# Editing a minibinder against NusB

NusB is a bacterial protein involved in transcription antitermination. The site addressed here combined an arginine-rich helical surface, exposed aromatic side chains and neighboring loops.

Target sequence: MSRGGSQRRQRARRRAVQALYQWQFTEQPAADILAQFREAQNLSEVDADYFAALVAGAIDEAETLDARLEPFLDRPLKQVDAVERAILRLGAWELLHAPDVPHRVILNESIDLAHRFGSEQGHAWINAVLDRAAREWRPDEVG

Starting design, an 81-residue minibinder: MKLTPKEEVRKARRQAILLFDEKLEKYRREYKKGKVSKSEIIDLFRKVQSFFRPIFDNDDDSNADLLKKAREFLKKFLKAQ

In silico complex, binder last:
Amino acid sequence: MSRGGSQRRQRARRRAVQALYQWQFTEQPAADILAQFREAQNLSEVDADYFAALVAGAIDEAETLDARLEPFLDRPLKQVDAVERAILRLGAWELLHAPDVPHRVILNESIDLAHRFGSEQGHAWINAVLDRAAREWRPDEVG
Amino acid sequence: MKLTPKEEVRKARRQAILLFDEKLEKYRREYKKGKVSKSEIIDLFRKVQSFFRPIFDNDDDSNADLLKKAREFLKKFLKAQ
């Protein structure tokens, strides 16, 4: 696994969290949010294609992602911290639609995002939710 | 007990997020009442994005001075509106 590629995807995830956070308040089309981020940023250090896939995928699939996450939640997503809600949606999208990314990477990256941006206890809760989702959605990968 | 530099950065980032959330919740309520347009919420994101983005994208958590300045700017900005 390329060290540069992993870091470029980490940077993509950080920006995708910001984009989804904005979308959750504005409900802008994904294309408008992506255009705004591309205009405002130098993406040479970011996996720009992966960033676009994360943002467009999570927005386009939001209702499906929310429905698929619901059995693993202890409360409605509306009552979840807005940043942590975005992290959950992105992690769920990757588990369902990025089979080339191992589930352990998805969970670790989601926990890192939660440590950086979420509430004090958010990372443990996000880990519990996504771990249960991974066990159900990727049973061949998770033993 | 004194926080480490990394803990200070994380705390400052979270504080900035919470202050921004408070402003956005106010705007969302006013939007539902028809007193604020969606374009005003989008403009708010544009106004803070270049300043707020280093807080989210900073690889070096020891950059507490930048985050402190971003927090103070956000406080003034949200209070003024």

All structures and binding outcomes described here were computed, not measured. Each round edited the incumbent, the best design so far, and was judged against it.

## Round 1: Arg13Trp and Phe56Thr

Arg13Trp with Phe56Thr gave a large predicted loss. Binder Arg13, in the first helix, had hydrogen-bonded to the backbone of target Arg116 and rested against Phe117. Binder Phe56, in the second helix, had touched target Phe117 and Gln18. The variant could not be placed reliably, so its contacts were unknown, though disturbing both partners of that target ring was a plausible cause.

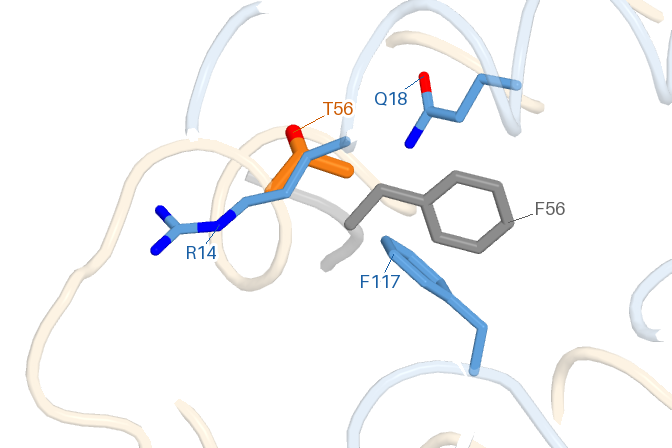
Phe56Thr near target Arg14, Gln18 and Phe117, with the old side chain gray, the new one orange and target residues blue. Here and below, any dashes link polar atoms that lie close in one sampled model; the text goes by what most predictions agree on, which may be fewer bonds.

## Round 2: Asn58Trp

With Asn58Trp, predicted affinity was lower. This loop position bonded to target Arg116 through its backbone, which tryptophan also did. Elsewhere, binder Arg13 left target Phe117, while binder Arg53 lost its bond to target Ala40 and approached the like-charged target Arg15. The bulky ring may have unsettled its surroundings.

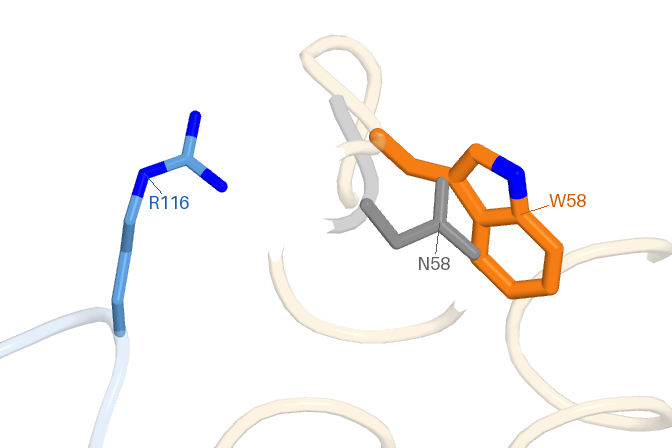
Asn58Trp beside target Arg116.

## Round 3: Arg53Thr

Arg53Thr was predicted to boost binding and was carried forward. In the second helix, arginine had bonded to the backbone of target Ala40 and touched Gln41. Threonine lay against target Arg15 and Gln41 and hydrogen-bonded to Gln18 and Gln41. A small, neutral side chain probably suited this positively charged neighborhood better. Binder Ile17 also gained contact with target Val83.

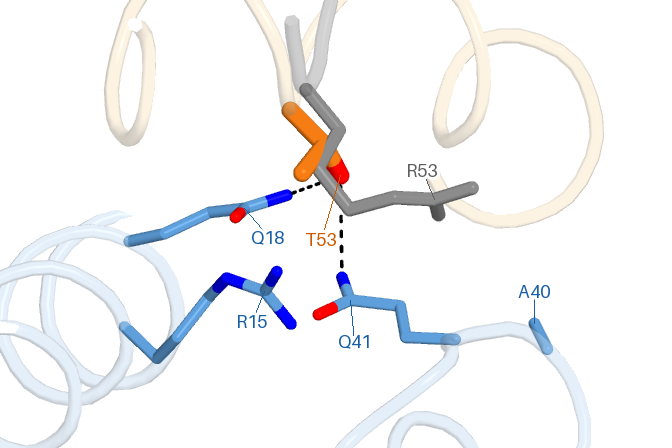
Arg53Thr among target Arg15, Gln18, Ala40 and Gln41.

## Round 4: Gln49His, Phe52Thr and Leu74Ile

Together, Gln49His, Phe52Thr and Leu74Ile were computed to be unfavorable. In the second helix, position 49 traded a hydrogen bond with target Gln36 for one with Gln22. Position 52 gave up aromatic packing on target Tyr21 and bonded to Gln18 instead. Position 74, in the third helix, had no lasting target contact with either side chain.

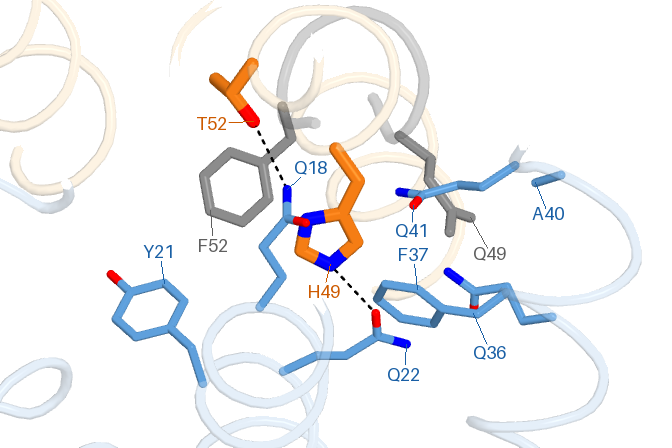
Gln49His and Phe52Thr near target Gln18, Tyr21, Gln22 and Gln36.

## Round 5: Ile41Val

Ile41Val produced a predicted loss. Both side chains at this second-helix position only grazed target Phe25 and Thr26, although a distant salt bridge from binder Asp57 to target Arg14 disappeared. The local contacts did not explain the result.

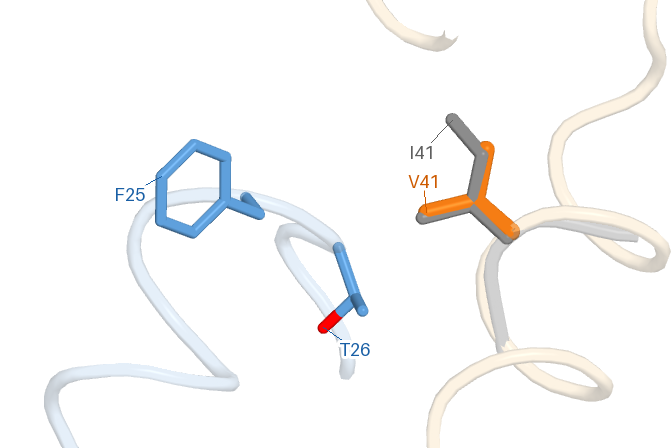
Ile41Val beside target Phe25 and Thr26.

## Round 6: Gln49His and Phe52Thr

Gln49His and Phe52Thr, with Leu74 retained, were predicted to destabilize the complex. Binder His49 again bonded to target Gln22, and Thr52 to target Gln18. Binder Arg13 lost its bond to target Arg116, and binder Arg14 its salt bridge to target Asp81. The pair thus sufficed for a loss, perhaps because the new polar contacts compensated poorly for those surrendered.

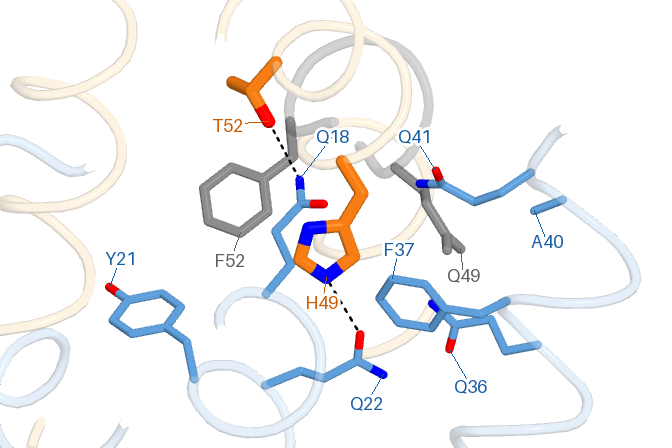
Gln49His and Phe52Thr with target Gln18, Tyr21, Gln22, Gln36 and Phe37.

## Round 7: Asp21Glu, Glu25Tyr and Arg71Leu

Predicted affinity was higher with Asp21Glu, Glu25Tyr and Arg71Leu, and all three entered the incumbent. In the first helix, Glu21 kept aspartate's hydrogen bond to target Tyr21. Binder Tyr25 packed against target Phe25, which glutamate had only skimmed. Position 71, in the third helix, stayed off the interface. Covering an exposed ring was a plausible benefit, but no edit was isolated.

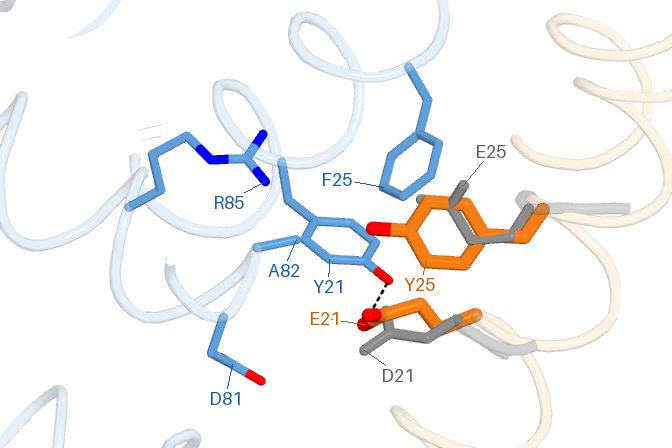
Asp21Glu and Glu25Tyr near target Tyr21, Phe25 and Asp81.

## Round 8: Leu24Ile and Ile41Val

Leu24Ile plus Ile41Val was predicted to diminish binding. Binder Leu24, in the first helix, had spanned target Tyr21 and Phe25, whereas isoleucine reached only Phe25. Binder Val41 merely brushed target Thr26. Thinner packing may have mattered, but Ile41Val had already been unfavorable alone, leaving the effect of Leu24Ile uncertain.

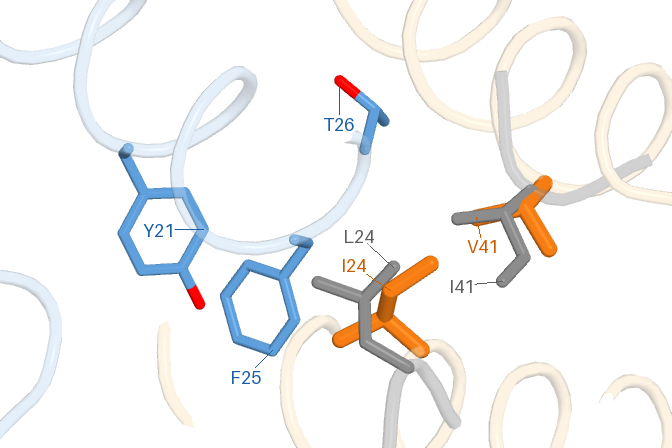
Leu24Ile and Ile41Val facing target Tyr21, Phe25 and Thr26.

## Round 9: Glu21Arg, Phe45Glu and Asp59Glu

Glu21Arg, Phe45Glu and Asp59Glu were computed to be strongly unfavorable. Binder Glu21 had bonded to target Tyr21, and loop residue Asp59 had paired with target Arg11 and Arg14. Binder Phe45, in the second helix, had nestled among target Tyr21, Gln22, Phe25 and Thr26. No dependable bound arrangement emerged. Putting a charge into that aromatic patch was a likely, though unproven, cause.

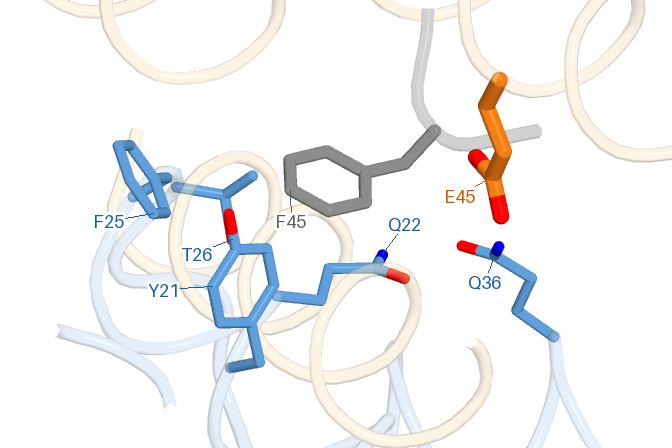
Phe45Glu, laid onto the earlier design's pose, among target Tyr21, Gln22, Phe25 and Thr26.

## Round 10: Arg13Gln, Phe20Val and Phe45Gln

Predicted affinity was far lower after Arg13Gln, Phe20Val and Phe45Gln. Binder Gln13 lost arginine's backbone bond and scarcely reached target Arg116. Val20, in the first helix, retained little of phenylalanine's contact with target Tyr21. Binder Gln45 still touched target Gln22 and Thr26 but neither aromatic ring. Both ends of the interface appeared to suffer.

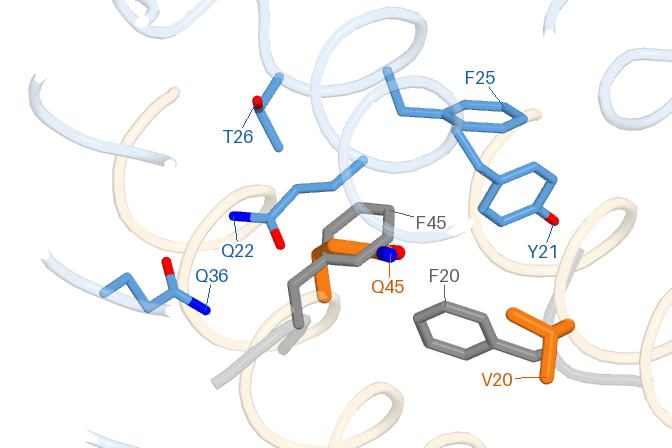
Phe45Gln and Phe20Val near target Tyr21, Gln22, Phe25 and Thr26.

## Round 11: Arg13Glu, Phe20Val and Phe56Gln

A large predicted loss followed Arg13Glu, Phe20Val and Phe56Gln. The binder shifted, and Glu13 and Val20 held no consistent target contacts. Binder Gln56 hydrogen-bonded to target Arg14, Gln18 and Arg116 but left Phe117. Glutamate might have seemed a natural partner for target Arg116, yet it formed no salt bridge there. New polar contacts apparently could not replace the lost packing.

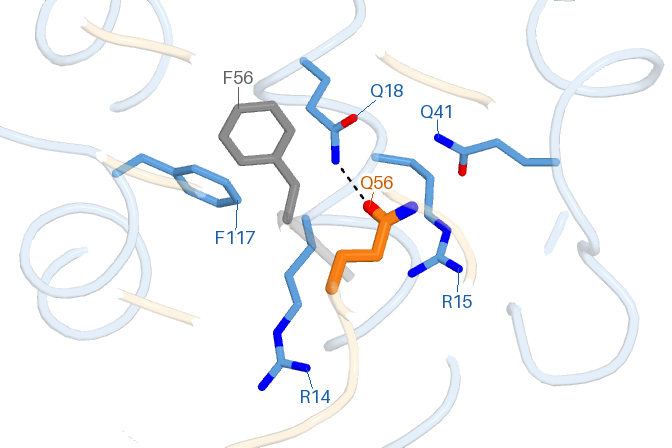
Phe56Gln with target Arg14, Arg15, Gln18 and Phe117.

## Round 12: Glu21Thr

Glu21Thr left predicted affinity essentially unchanged and was not kept. Threonine preserved the hydrogen bond to target Tyr21, giving up both the packing on that ring and a like-charge encounter with target Asp81. Those effects may have canceled, and a negative charge seemed unnecessary here.

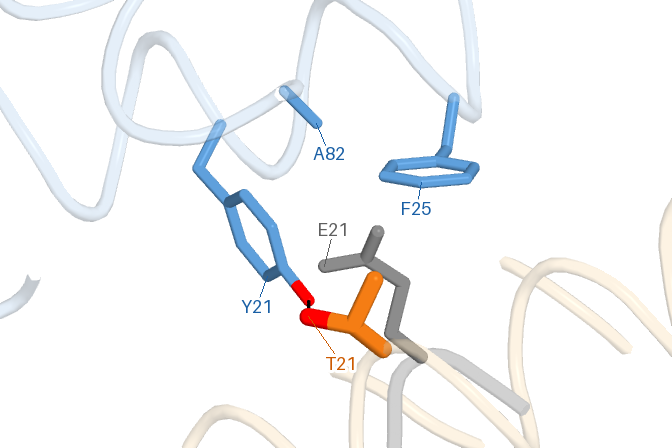
Glu21Thr near target Tyr21, Phe25 and Ala82.

## Round 13: Arg13Lys, Arg14Ile and Arg28Gln

Arg13Lys, Arg14Ile and Arg28Gln, all in the first helix, were predicted to destabilize the complex greatly. Binder Lys13 kept the charge but hardly met target Arg116. Binder Ile14 touched target Gly118 and Glu120, forfeiting arginine's salt bridge to Asp81 and bond to the Phe117 backbone. Binder Gln28 gained a bond to the backbone of target Phe25. Arginine's reach and multiple hydrogen-bond donors were probably missed at positions 13 and 14.

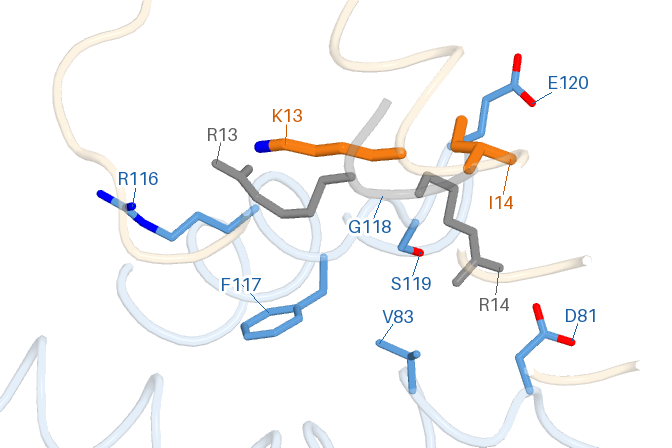
Arg14Ile and Arg13Lys near target Asp81, Arg116, Phe117, Gly118 and Glu120.

## Round 14: Tyr25Leu, Lys38Asn and Gln49Asn

Tyr25Leu, Lys38Asn and Gln49Asn made no appreciable difference to predicted binding, so the incumbent stood. Binder Leu25 made only glancing contact with target Phe25. Asn38, in the second helix, kept lysine's bond to the target Thr26 backbone but lost its salt bridge to Glu27. Binder Asn49 switched from target Gln36 to Gln18 and Gln22. These positions seemed tolerant, although opposing effects could have been hidden.

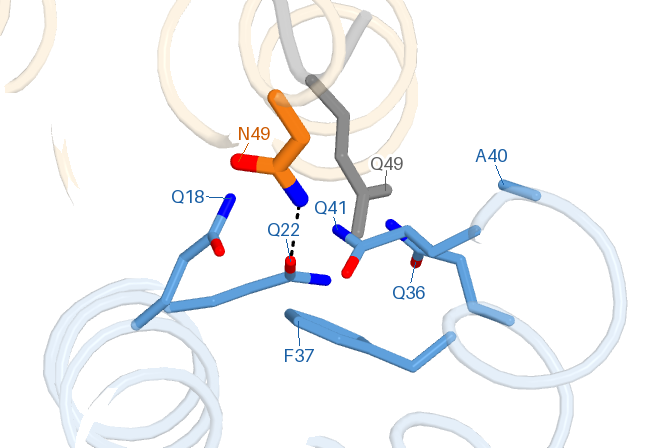
Gln49Asn among target Gln18, Gln22 and Gln36.

## Round 15: Arg28Leu and Asp59Glu

Arg28Leu with Asp59Glu brought a predicted gain, and both were adopted. Binder Arg28 had only skirted target Gln24 and Phe25, whereas leucine settled against Phe25, a suitable partner for a nonpolar side chain. Binder Glu59 maintained the salt bridges to target Arg11 and Arg14.

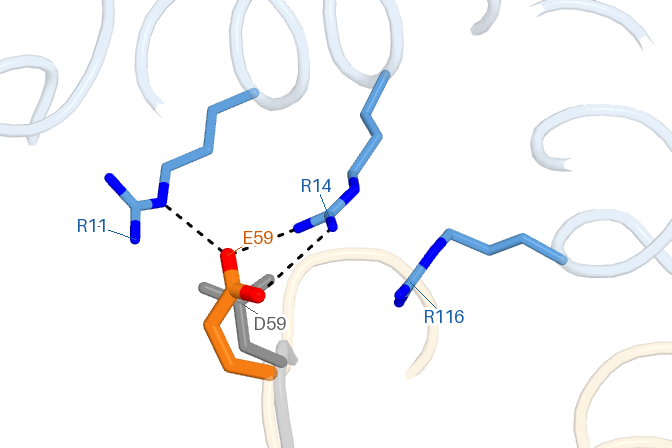
Asp59Glu near target Arg11, Arg14 and Arg116.

## Round 16: Glu59Asp

The reversal Glu59Asp was computed to be about neutral, and Glu59 stayed. Either acid paired with target Arg11 and Arg14, so side-chain length seemed unimportant. This pointed to Arg28Leu as the main source of the preceding gain.

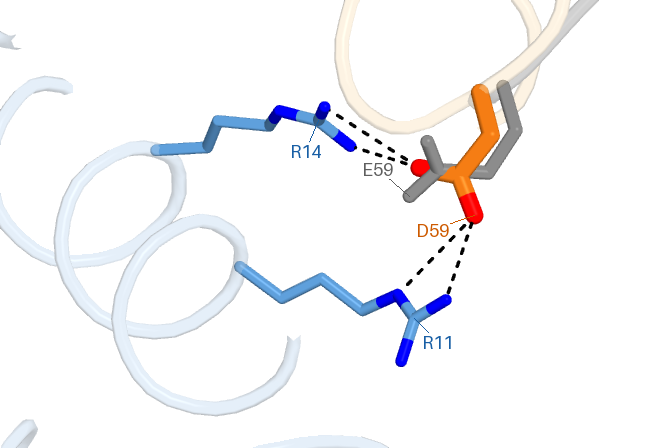
Glu59Asp beside target Arg11 and Arg14.

## The resulting design

The best design came from round 15 and carried Asp21Glu, Glu25Tyr, Arg28Leu, Arg53Thr, Asp59Glu and Arg71Leu. Its predicted affinity was far higher than the starting design's, and its interface was modelled with confidence.

Final sequence: MKLTPKEEVRKARRQAILLFEEKLYKYLREYKKGKVSKSEIIDLFRKVQSFFTPIFDNEDDSNADLLKKALEFLKKFLKAQ

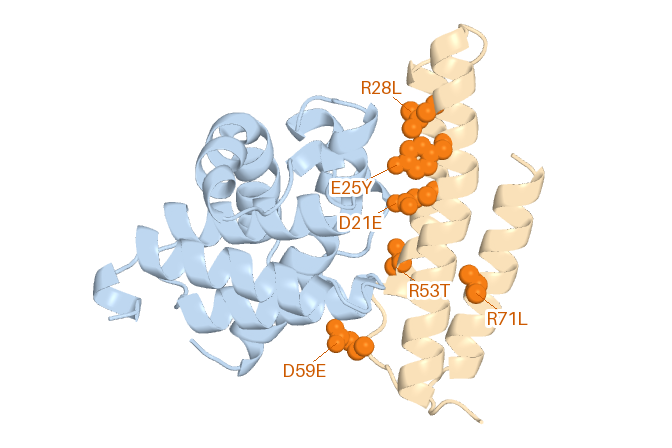
The final complex, with the target pale blue, the binder pale orange and side chains that differ from the start as orange spheres.

## What NusB wanted from a binder

The predictions favored nonpolar and aromatic cover over target Tyr21 and Phe25, supplied by binder Phe20, Leu24, Tyr25, Leu28 and Phe45. Binder Phe56 covered target Phe117, and Ile17 met target Val83. Binder position 21 accepted an acid or threonine as a hydrogen-bond partner for target Tyr21.

Target Arg11, Arg14, Arg15 and Arg116 were matched by the binder's acidic loop residues Asp57, Glu59 and Asp61, with either acid serving at position 59. Nearby, the predictions preferred small, neutral threonine to arginine at binder position 53. They also favored retaining binder Arg13 and Arg14 beside the target stretch from Arg116 to Glu120, although neither was edited alone.

The changes to avoid were tryptophan at binder position 58, valine at 41, and the pairing of His49 with Thr52. Replacing binder Phe20, Phe45 or Phe56 with smaller or polar residues always accompanied large predicted losses, though only in combination with other edits.